# Lecture notes: an antibody Fv against UPF0213 protein EZJ58_4685

The target is UPF0213 protein EZJ58_4685, a bacterial protein.

Target sequence: MSTSWYLYLIRTGDGILYTGITTDVTRRLRQHERGVGAKALRGRGPLTLVFHCPAGDRSNALQWEYRIKQLTHGQKEQLVSAPVSALEDMWSSVFPRRA

Starting antibody, heavy and light variable domains, each numbered sequentially from its first residue: VH: QVQLVQSGAEVKKPGSSVKVSCKASGGSYYNFTIGWVRQAPGQGLEWVGSVDVQSGTANYARKFQGRVTITADKSSNIAYMELTSLRFEDTAVYYCARIRVLYTVKNLGDLGLILLVWGQGTTVTVSS VL: QSALTQPPSASGSPGQSVTISCTGTYNNIGRYNFVSWYQQHAGKVPKLMIFEVKYRPSGVPDRFSGSKSGNTASLTVSGLQAEDEADYYCSSSGEDPGILVFGGGTKLTVL

The two are predicted to dock like this:
């Protein structure tokens, strides 16, 4: 049985949206809170988990993380505010026309 | 896009119970919390409780503890709120809502709740 | 019991700005950024207007803005229009885990 991965977004105290992936959201958030997680989050508290969803296996999670990191801040805010159930629905909502 | 469709109006006698359903369409309940809010005639909004669809864990406002049960059926995309020992003051419109949960990273127990999508409401009238 | 206090009514003329307050405690407003605002037209379902104190969902006009100072959150409606006439409710975390509290609501009248 393959390990399940999750994609998540954290809002920093100064309003930035950080994108990450993990197999254990609770453990990863504690690492960020303790300052032993992502360097980009250090000193930018308080940190709020504003979104998470299943992202499948490691390969799929990495692909989704890459795609989300390419979004503008405004596009990330659309994901956080949108009433969607899966990342594909959110992706289509953010990019309604596809080549 | 997710839409929430609730069951129809109910007229109930005091002491009986009511079970209101809330069906999600255009999506699934995975990674959702479904909450319930009521509004008595001419009154404001009042929180009833919620259920995490994935785990089945529910939280109830103290006022309703012991009288309310909130459940979800993942396979049918339906959430339910059952209220027992009905009283005249339970007369209200009952709304379901899809909730995005916010967690502080520091505590993970301090929860923000955002009611993103609301159902149309179900009128429950308690009358003798 | 509501732990959040809103004025029962507010009013303004078209084109003006109106601010609706929502006052609570450190634990339910001041400490975290979990304030939301909901608009409810008469006979209609509520609609999310503001989340996390100041962010607008897609489709909400930018004349709706939110802020917080200390234990008081505020909703400001600028460029007031007739369709803004509605009841407005703030919400935030309750003191119990996973529990939401609402303000008592403010009836906004457009004169």
């Amino acid at each position: 049985m393959s390990t399940s991965w999750y994609l998540y977004l954290i809002r920093t105290g100064d309003g930035i949206l950080y994108t990450g992936i993990t197999t254990d959201v609770t453990r990863r958030l504690r690492q960020h809170e303790r300052g032993v997680g992502a360097k980009a989050l250090r000193g930018r508290g308080p940190l709020t988990l504003v979104f998470h969803c299943p992202a499948g296996d490691r390969s799929n999670a990495l692909q989704w993380e890459y795609r989300i990191k390419q979004l503008t801040h405004g596009q990330k805010e659309q994901l956080v505010s949108a009433p969607v159930s899966a990342l594909e629905d959110m992706w289509s909502s953010v990019f309604p026309r596809r080549a | 896009q997710v839409q929430l469709v609730q069951s129809g109006a109910e007229v109930k006698k005091p002491g009986s119970s009511v079970k209101v359903s809330c069906k999600a369409s255009g999506g699934s309940y995975y990674n959702f919390t479904i909450g319930w809010v009521r509004q008595a005639p001419g009154q404001g909004l009042e929180w009833v409780g919620s259920v995490d669809v994935q785990s089945g864990t529910a939280n109830y406002a103290r006022k309703f503890q012991g009288r309310v049960t909130i459940t979800a059926d993942k396979s049918s995309n339906i959430a339910y709120m059952e209220l027992t020992s009905l009283r005249f003051e339970d007369t209200a419109v009952y709304y379901c809502a899809r909730i995005r949960v916010l967690y502080t990273v520091k505590n993970l127990g301090d929860l923000g709740l955002i009611l993103l999508v609301w159902g149309q409401g179900t009128t429950v009238t308690v009358s003798s | 019991q509501s732990a959040l206090t809103q004025p029962p009514s507010a009013s303004g003329s078209p084109g003006q700005s109106v601010t609706i307050s929502c006052t609570g405690t450190y634990n339910n407003i001041g400490r975290y950024n979990f304030v939301s605002w909901y608009q409810q037209h008469a006979g209609k379902v509520p609609k999310l207007m503001i989340f996390e104190v100041k962010y607008r969902p897609s489709g909400v006009p930018d004349r709706f803005s939110g802020s917080k100072s200390g234990n008081t959150a505020s909703l400001t409606v600028s460029g007031l229009q007739a369709e803004d006439e509605a009841d407005y409710y703030c919400s935030s975390s309750g003191e119990d885990p996973g529990i939401l509290v609402f303000g008592g609501g403010t009836k906004l009248t457009v004169l």

Both the structures and the effects described here are computed: each verdict comes from a structure prediction model's score for the interface, not from a laboratory assay.

## The first heavy-chain loop

The first round made one mutation to the starting antibody, G to Y at heavy position 26, in CDR-H1. It was computed to be favorable and became the new parent. Heavy G26 had no lasting contact with the target, whereas Y26 hydrogen-bonded to the target's D89 and lay against it. Elsewhere, light F51 gained contact with the target's V80, while heavy R100 lost a hydrogen bond to the backbone of L79. The likely reason is that glycine has no side chain to offer, while tyrosine brings an aromatic ring and a hydroxyl.

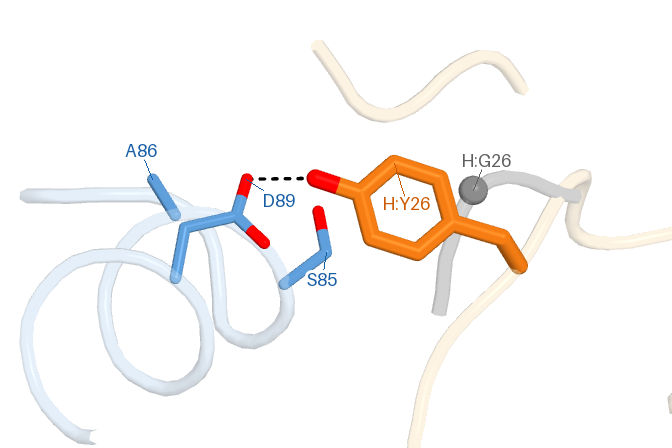
Close-up of heavy G26Y, with the old side chain in gray, the new one in orange and target residues S85, A86 and D89 in blue. Throughout, dashed lines are the polar contacts of just the one model drawn; a bond that most other predictions lack is treated as absent in the text.

## The third heavy-chain loop and light position 51

The next round paired V to W at heavy position 101, in CDR-H3, with F to M at light position 51, a framework residue beside CDR-L2. The pair was disfavored by the calculation, so the parent stayed. Heavy V101 had only grazed the target's L49, and W101 did little more, brushing L49 and V50. Light F51 had rested on V80 and S81; M51 kept only S81. Heavy S28 gained a hydrogen bond to the backbone of A86, but light Y55 lost its contact with E77. The large tryptophan perhaps found no good place to settle, though the pair cannot be separated.

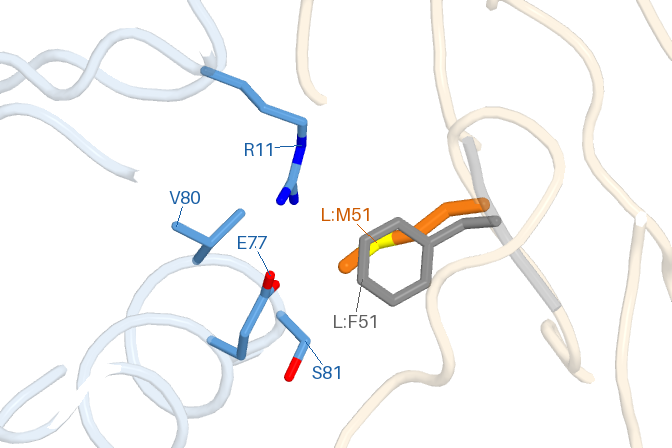
Close-up of light F51M, with target residues R11, E77, V80 and S81.

Light position 51 was then changed alone, from F to H. This mutation was predicted to be beneficial, and H51 was carried forward. The contacts do not explain why: F51 had sat firmly on the target's V80 and S81, while H51 touched R11, E77, V80 and S81 only lightly. One tentative inference is that a polar ring suits a patch containing charged residues better than a purely hydrophobic one.

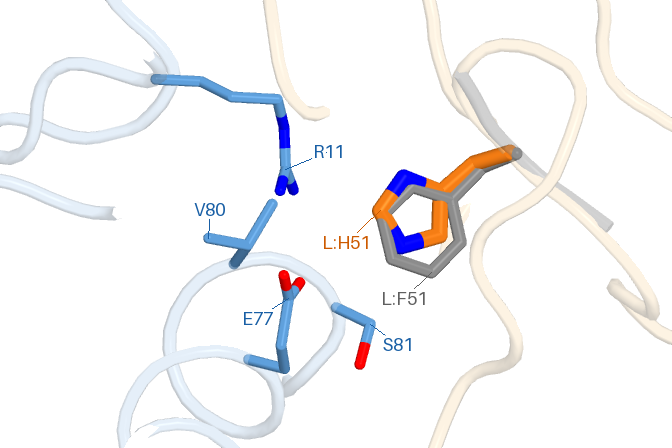
Close-up of light F51H, with target residues R11, E77, V80 and S81.

## Heavy positions 28 and 30

Two CDR-H1 mutations came next: S to F at heavy position 28 and Y to S at heavy position 30. Together they were predicted to be neutral, and the parent was kept. Neither S28 nor F28 held a lasting contact. Y30 had packed against the target's Y6 and P54, while the much smaller S30 only skimmed P54. The lost contact may have been worth little to the prediction, although an offsetting effect from F28 cannot be excluded.

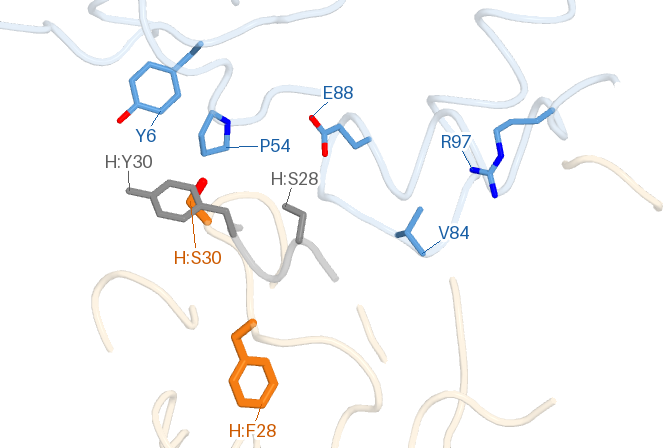
Close-up of heavy S28F and Y30S, with target residues Y6, P54, V84, E88 and R97.

A separate round tested Y to M at heavy position 30, with S28 left in place. The calculation again saw essentially no change, and Y30 remained. The tyrosine's contacts with the target's Y6 and P54 disappeared, and M30 made only a glancing contact with S85. With this mutation standing alone, the inference is firmer: the aromatic ring at position 30 seems to add little to the predicted binding.

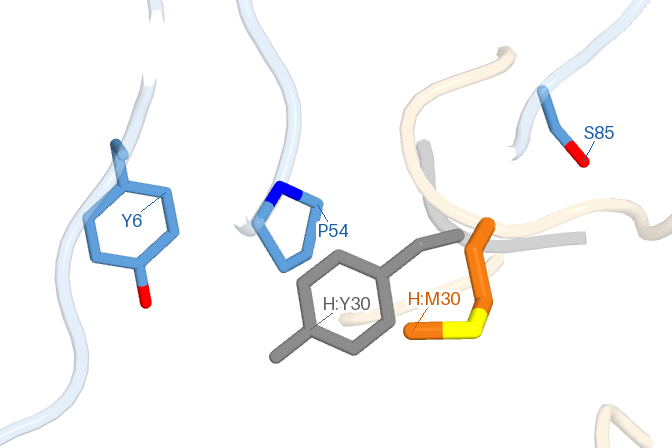
Close-up of heavy Y30M, with target residues Y6, P54 and S85.

## The center of the interface

The following round combined L to M at heavy position 102, in CDR-H3, with N to D at light position 28, in CDR-L1. The combination was favored by the calculation, and both mutations entered the parent. L102 had packed against the target's V50, and M102 did the same. Light position 28 had no lasting contact before or after. The one recorded gain was light F34 settling against T48. Such small changes do not account for the improvement, nor do they show which mutation produced it.

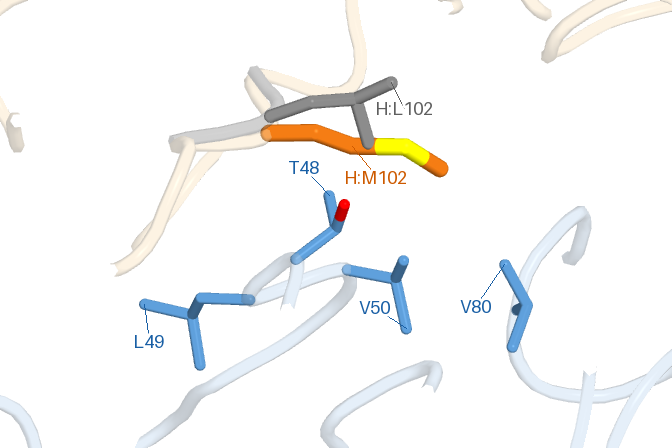
Close-up of heavy L102M, with target residues T48, L49, V50 and V80.

At light position 52, in CDR-L2, E was replaced by V. This was computed to be strongly unfavorable, and E52 was retained. The glutamate had packed against the target's R11 and formed a salt bridge with it; V52 merely brushed that arginine. Contacts also vanished elsewhere: heavy Y30 with Y6, heavy N31 with H52, and light Y55 with E77. The plain inference is charge: valine cannot pair with a positive arginine.

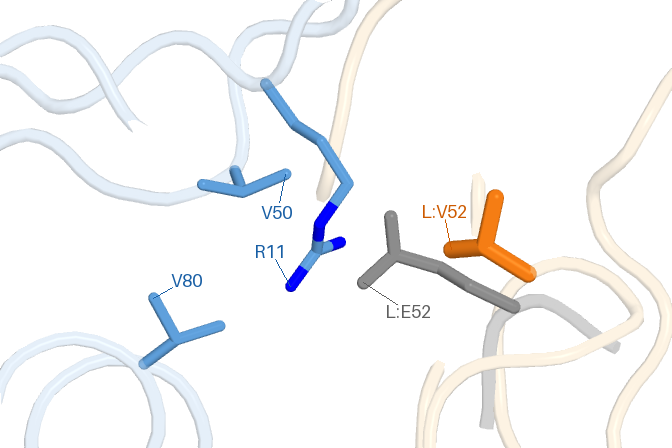
Close-up of light E52V, with target residues R11, V50 and V80.

Heavy position 106, in CDR-H3, then went from K to S. The mutation was predicted to be neutral, and K106 stayed in the parent. Both the lysine and the serine touched the target's E33 only lightly. Opposite charges might suggest an attraction here, but no salt bridge was present in the parent's model, so the smaller, uncharged serine probably had little to lose.

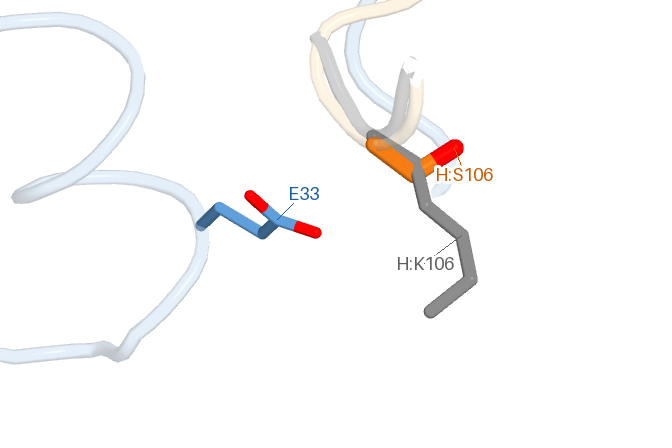
Close-up of heavy K106S, with target residue E33.

Two light-chain mutations were next made together: F to N at position 34, in CDR-L1, and E to S at position 52. The calculation found the pair severely deleterious, and the parent was unchanged. F34 had rested on the target's T48, and E52 had held its salt bridge with R11. For the double mutant, the model gave no placement reliable enough for contacts to be read. Loss of the negative charge at position 52 is a likely contributor, but the share belonging to position 34 is unknown.

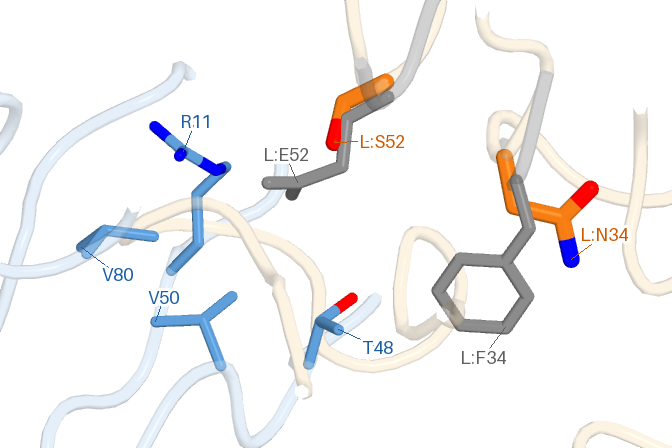
Close-up of light F34N and E52S, the variant laid onto the earlier design's pose, with target residues R11, T48, V50 and V80.

At heavy position 100, in CDR-H3, R was changed to P. The result was computed to be highly unfavorable, leaving R100 in the parent. The arginine had lain against the target's F51, and its side chain had hydrogen-bonded to the backbone of V80, A82 and V84. P100 touched only V84, and the whole antibody was modelled in a different pose. Proline's short, nonpolar side chain cannot supply those hydrogen bonds, which probably helped to hold the original arrangement.

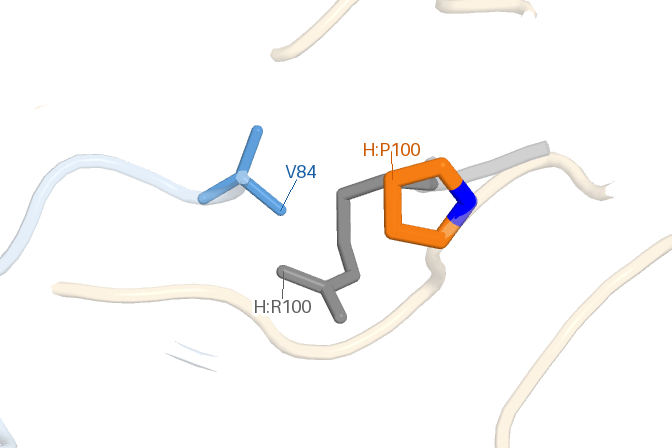
Close-up of heavy R100P, the old binder laid onto the new pose, with target residue V84.

## The second light-chain loop

In CDR-L2, P was replaced by G at light position 57. This mutation was predicted to make almost no difference, and P57 was kept. Both residues only skimmed the target's S81. Heavy Y26 gained a contact with S85, without a clear benefit. A side chain with so slight a contact probably had little to lose when it was removed.

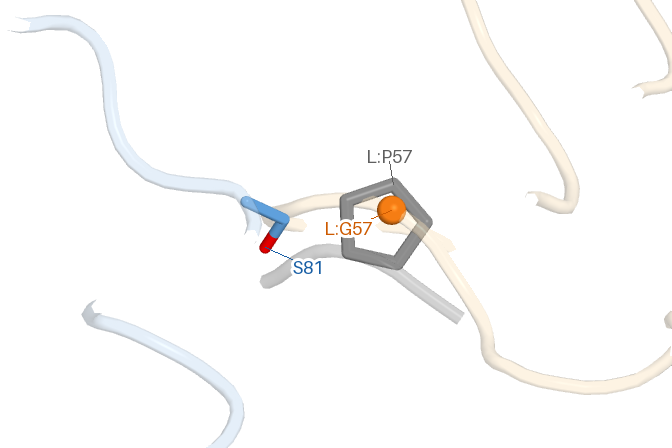
Close-up of light P57G, with target residue S81.

Nearby, light position 55 was changed from Y to R. The calculation disfavored it, and Y55 remained in the parent. The tyrosine had packed against both R11 and E77 of the target. R55 formed a salt bridge with E77 and still lay against R11, but that put two positive charges close together. Heavy L108 also lost contact with T26. Repulsion from R11 may have outweighed the attraction to E77, whereas the neutral tyrosine could sit beside both.

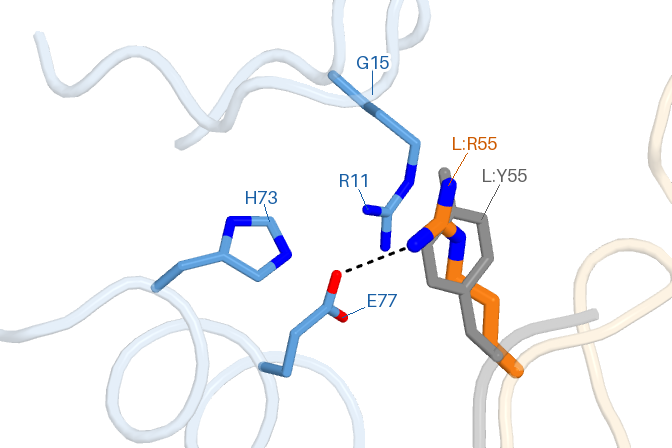
Close-up of light Y55R, with target residues R11, G15, H73 and E77.

## The heavy-chain loops again

One round joined F to L at heavy position 32, in CDR-H1, with L to G at heavy position 116, in CDR-H3. Together they were predicted to be deleterious, and neither was adopted. Position 32 had no lasting target contact before or after. L116 had packed against the target's S81 and P83, while G116 only grazed S81. Light S58 gained a hydrogen bond to Q78, but heavy N31 lost H52, heavy L108 lost L29 and light Y55 lost E77. The missing leucine side chain is a plausible cause, though a hidden effect of L32 was not ruled out.

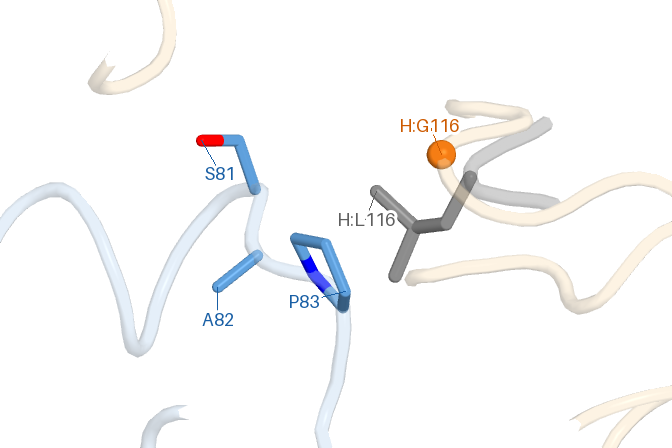
Close-up of heavy L116G, with target residues S81, A82 and P83.

Two neighboring CDR-H1 positions then changed together: Y to R at heavy position 29 and Y to N at heavy position 30. The net effect was computed to be neutral, and both tyrosines stayed. Y29 had no lasting contact; R29 formed a salt bridge with the target's D89 and rested on A86. Y30 had packed against Y6, H52, C53 and P54 and hydrogen-bonded to H52. N30 instead hydrogen-bonded to S85 and D89 and to the backbone of S85 and A86. Heavy N31 lost its packing on H52. New polar contacts seem to have roughly paid for those given up.

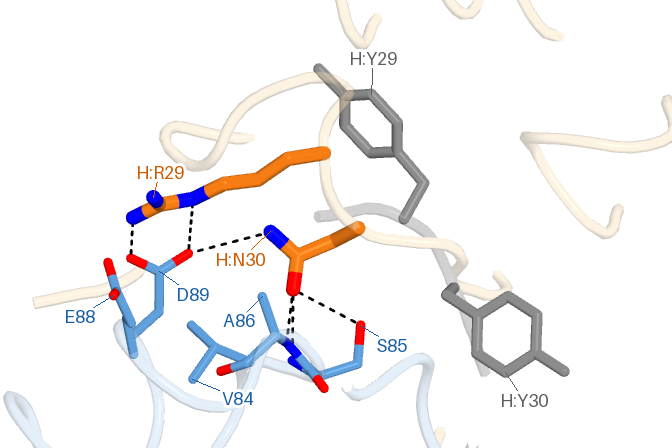
Close-up of heavy Y29R and Y30N, the old binder laid onto the new pose, with target residues V84, S85, A86, E88 and D89.

Heavy position 28 was tested by itself, from S to T. It too was predicted to be neutral, so S28 was retained. The serine had lain against the target's A86, which the threonine touched only lightly. Heavy Y30 also lost its contacts with Y6, H52 and C53. The near-equal result fits the earlier sign that Y30's contacts carry little weight.

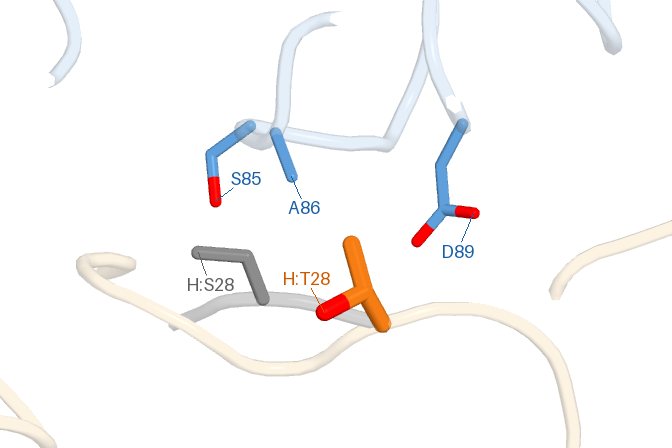
Close-up of heavy S28T, the old binder laid onto the new pose, with target residues S85, A86 and D89.

## Light position 52 once more

A further mutation at light position 52 took E to L. The calculation judged it strongly deleterious, and the parent kept its glutamate. E52's packing and salt bridge with the target's R11 were lost. L52 packed against T48 instead, and light Y55 lost its contact with E77. A hydrophobic contact evidently did not make up for the missing charge pair in the model.

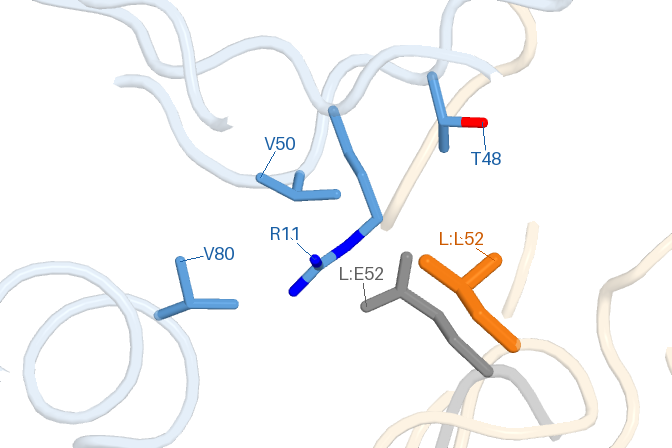
Close-up of light E52L, with target residues R11, T48, V50 and V80.

## The assembled interface

The overall best design was therefore the parent carrying heavy G26Y and L102M with light F51H and N28D. It was predicted to be far better than the starting antibody.

Final antibody, heavy and light variable domains: VH: QVQLVQSGAEVKKPGSSVKVSCKASYGSYYNFTIGWVRQAPGQGLEWVGSVDVQSGTANYARKFQGRVTITADKSSNIAYMELTSLRFEDTAVYYCARIRVMYTVKNLGDLGLILLVWGQGTTVTVSS VL: QSALTQPPSASGSPGQSVTISCTGTYNDIGRYNFVSWYQQHAGKVPKLMIHEVKYRPSGVPDRFSGSKSGNTASLTVSGLQAEDEADYYCSSSGEDPGILVFGGGTKLTVL

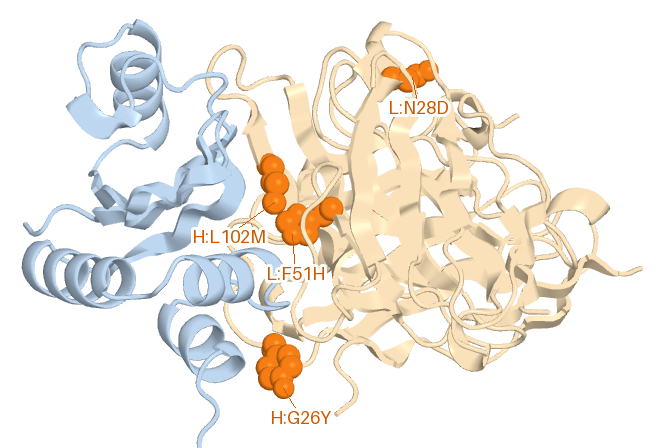
The whole final complex, with the target in pale blue, the binder in pale orange and the side chains that differ from the start as orange spheres.

## What this target wants from a binder

The predictions most clearly favor a negative side chain facing the target's R11. Light E52 fills that role, and V and L each failed badly there alone; S failed too, but alongside another mutation. They also favor a long side chain that can hydrogen-bond to the backbone around V80 to V84, as heavy R100 does. Proline is the replacement to avoid there, and others remain untested.

Beside R11 and E77, the predictions favor a neutral aromatic residue, light Y55, over an added positive charge. Near S81 and P83, they lean toward a hydrophobic side chain such as heavy L116, with the doubt that its glycine replacement was tested in a pair. Heavy Y26 is favored over glycine, though its contact moved from D89 to V84 in the final model, so the exact partner is uncertain. Light H51 is favored over phenylalanine for reasons the contacts leave open, and the merits of heavy M102 and light D28 are known only jointly.

Heavy positions 28, 30 and 106 and light position 57 look tolerant of the changes tried. Heavy Y103, V105 and L108 also line the modelled interface, but no mutation tested them, so their importance remains an open question.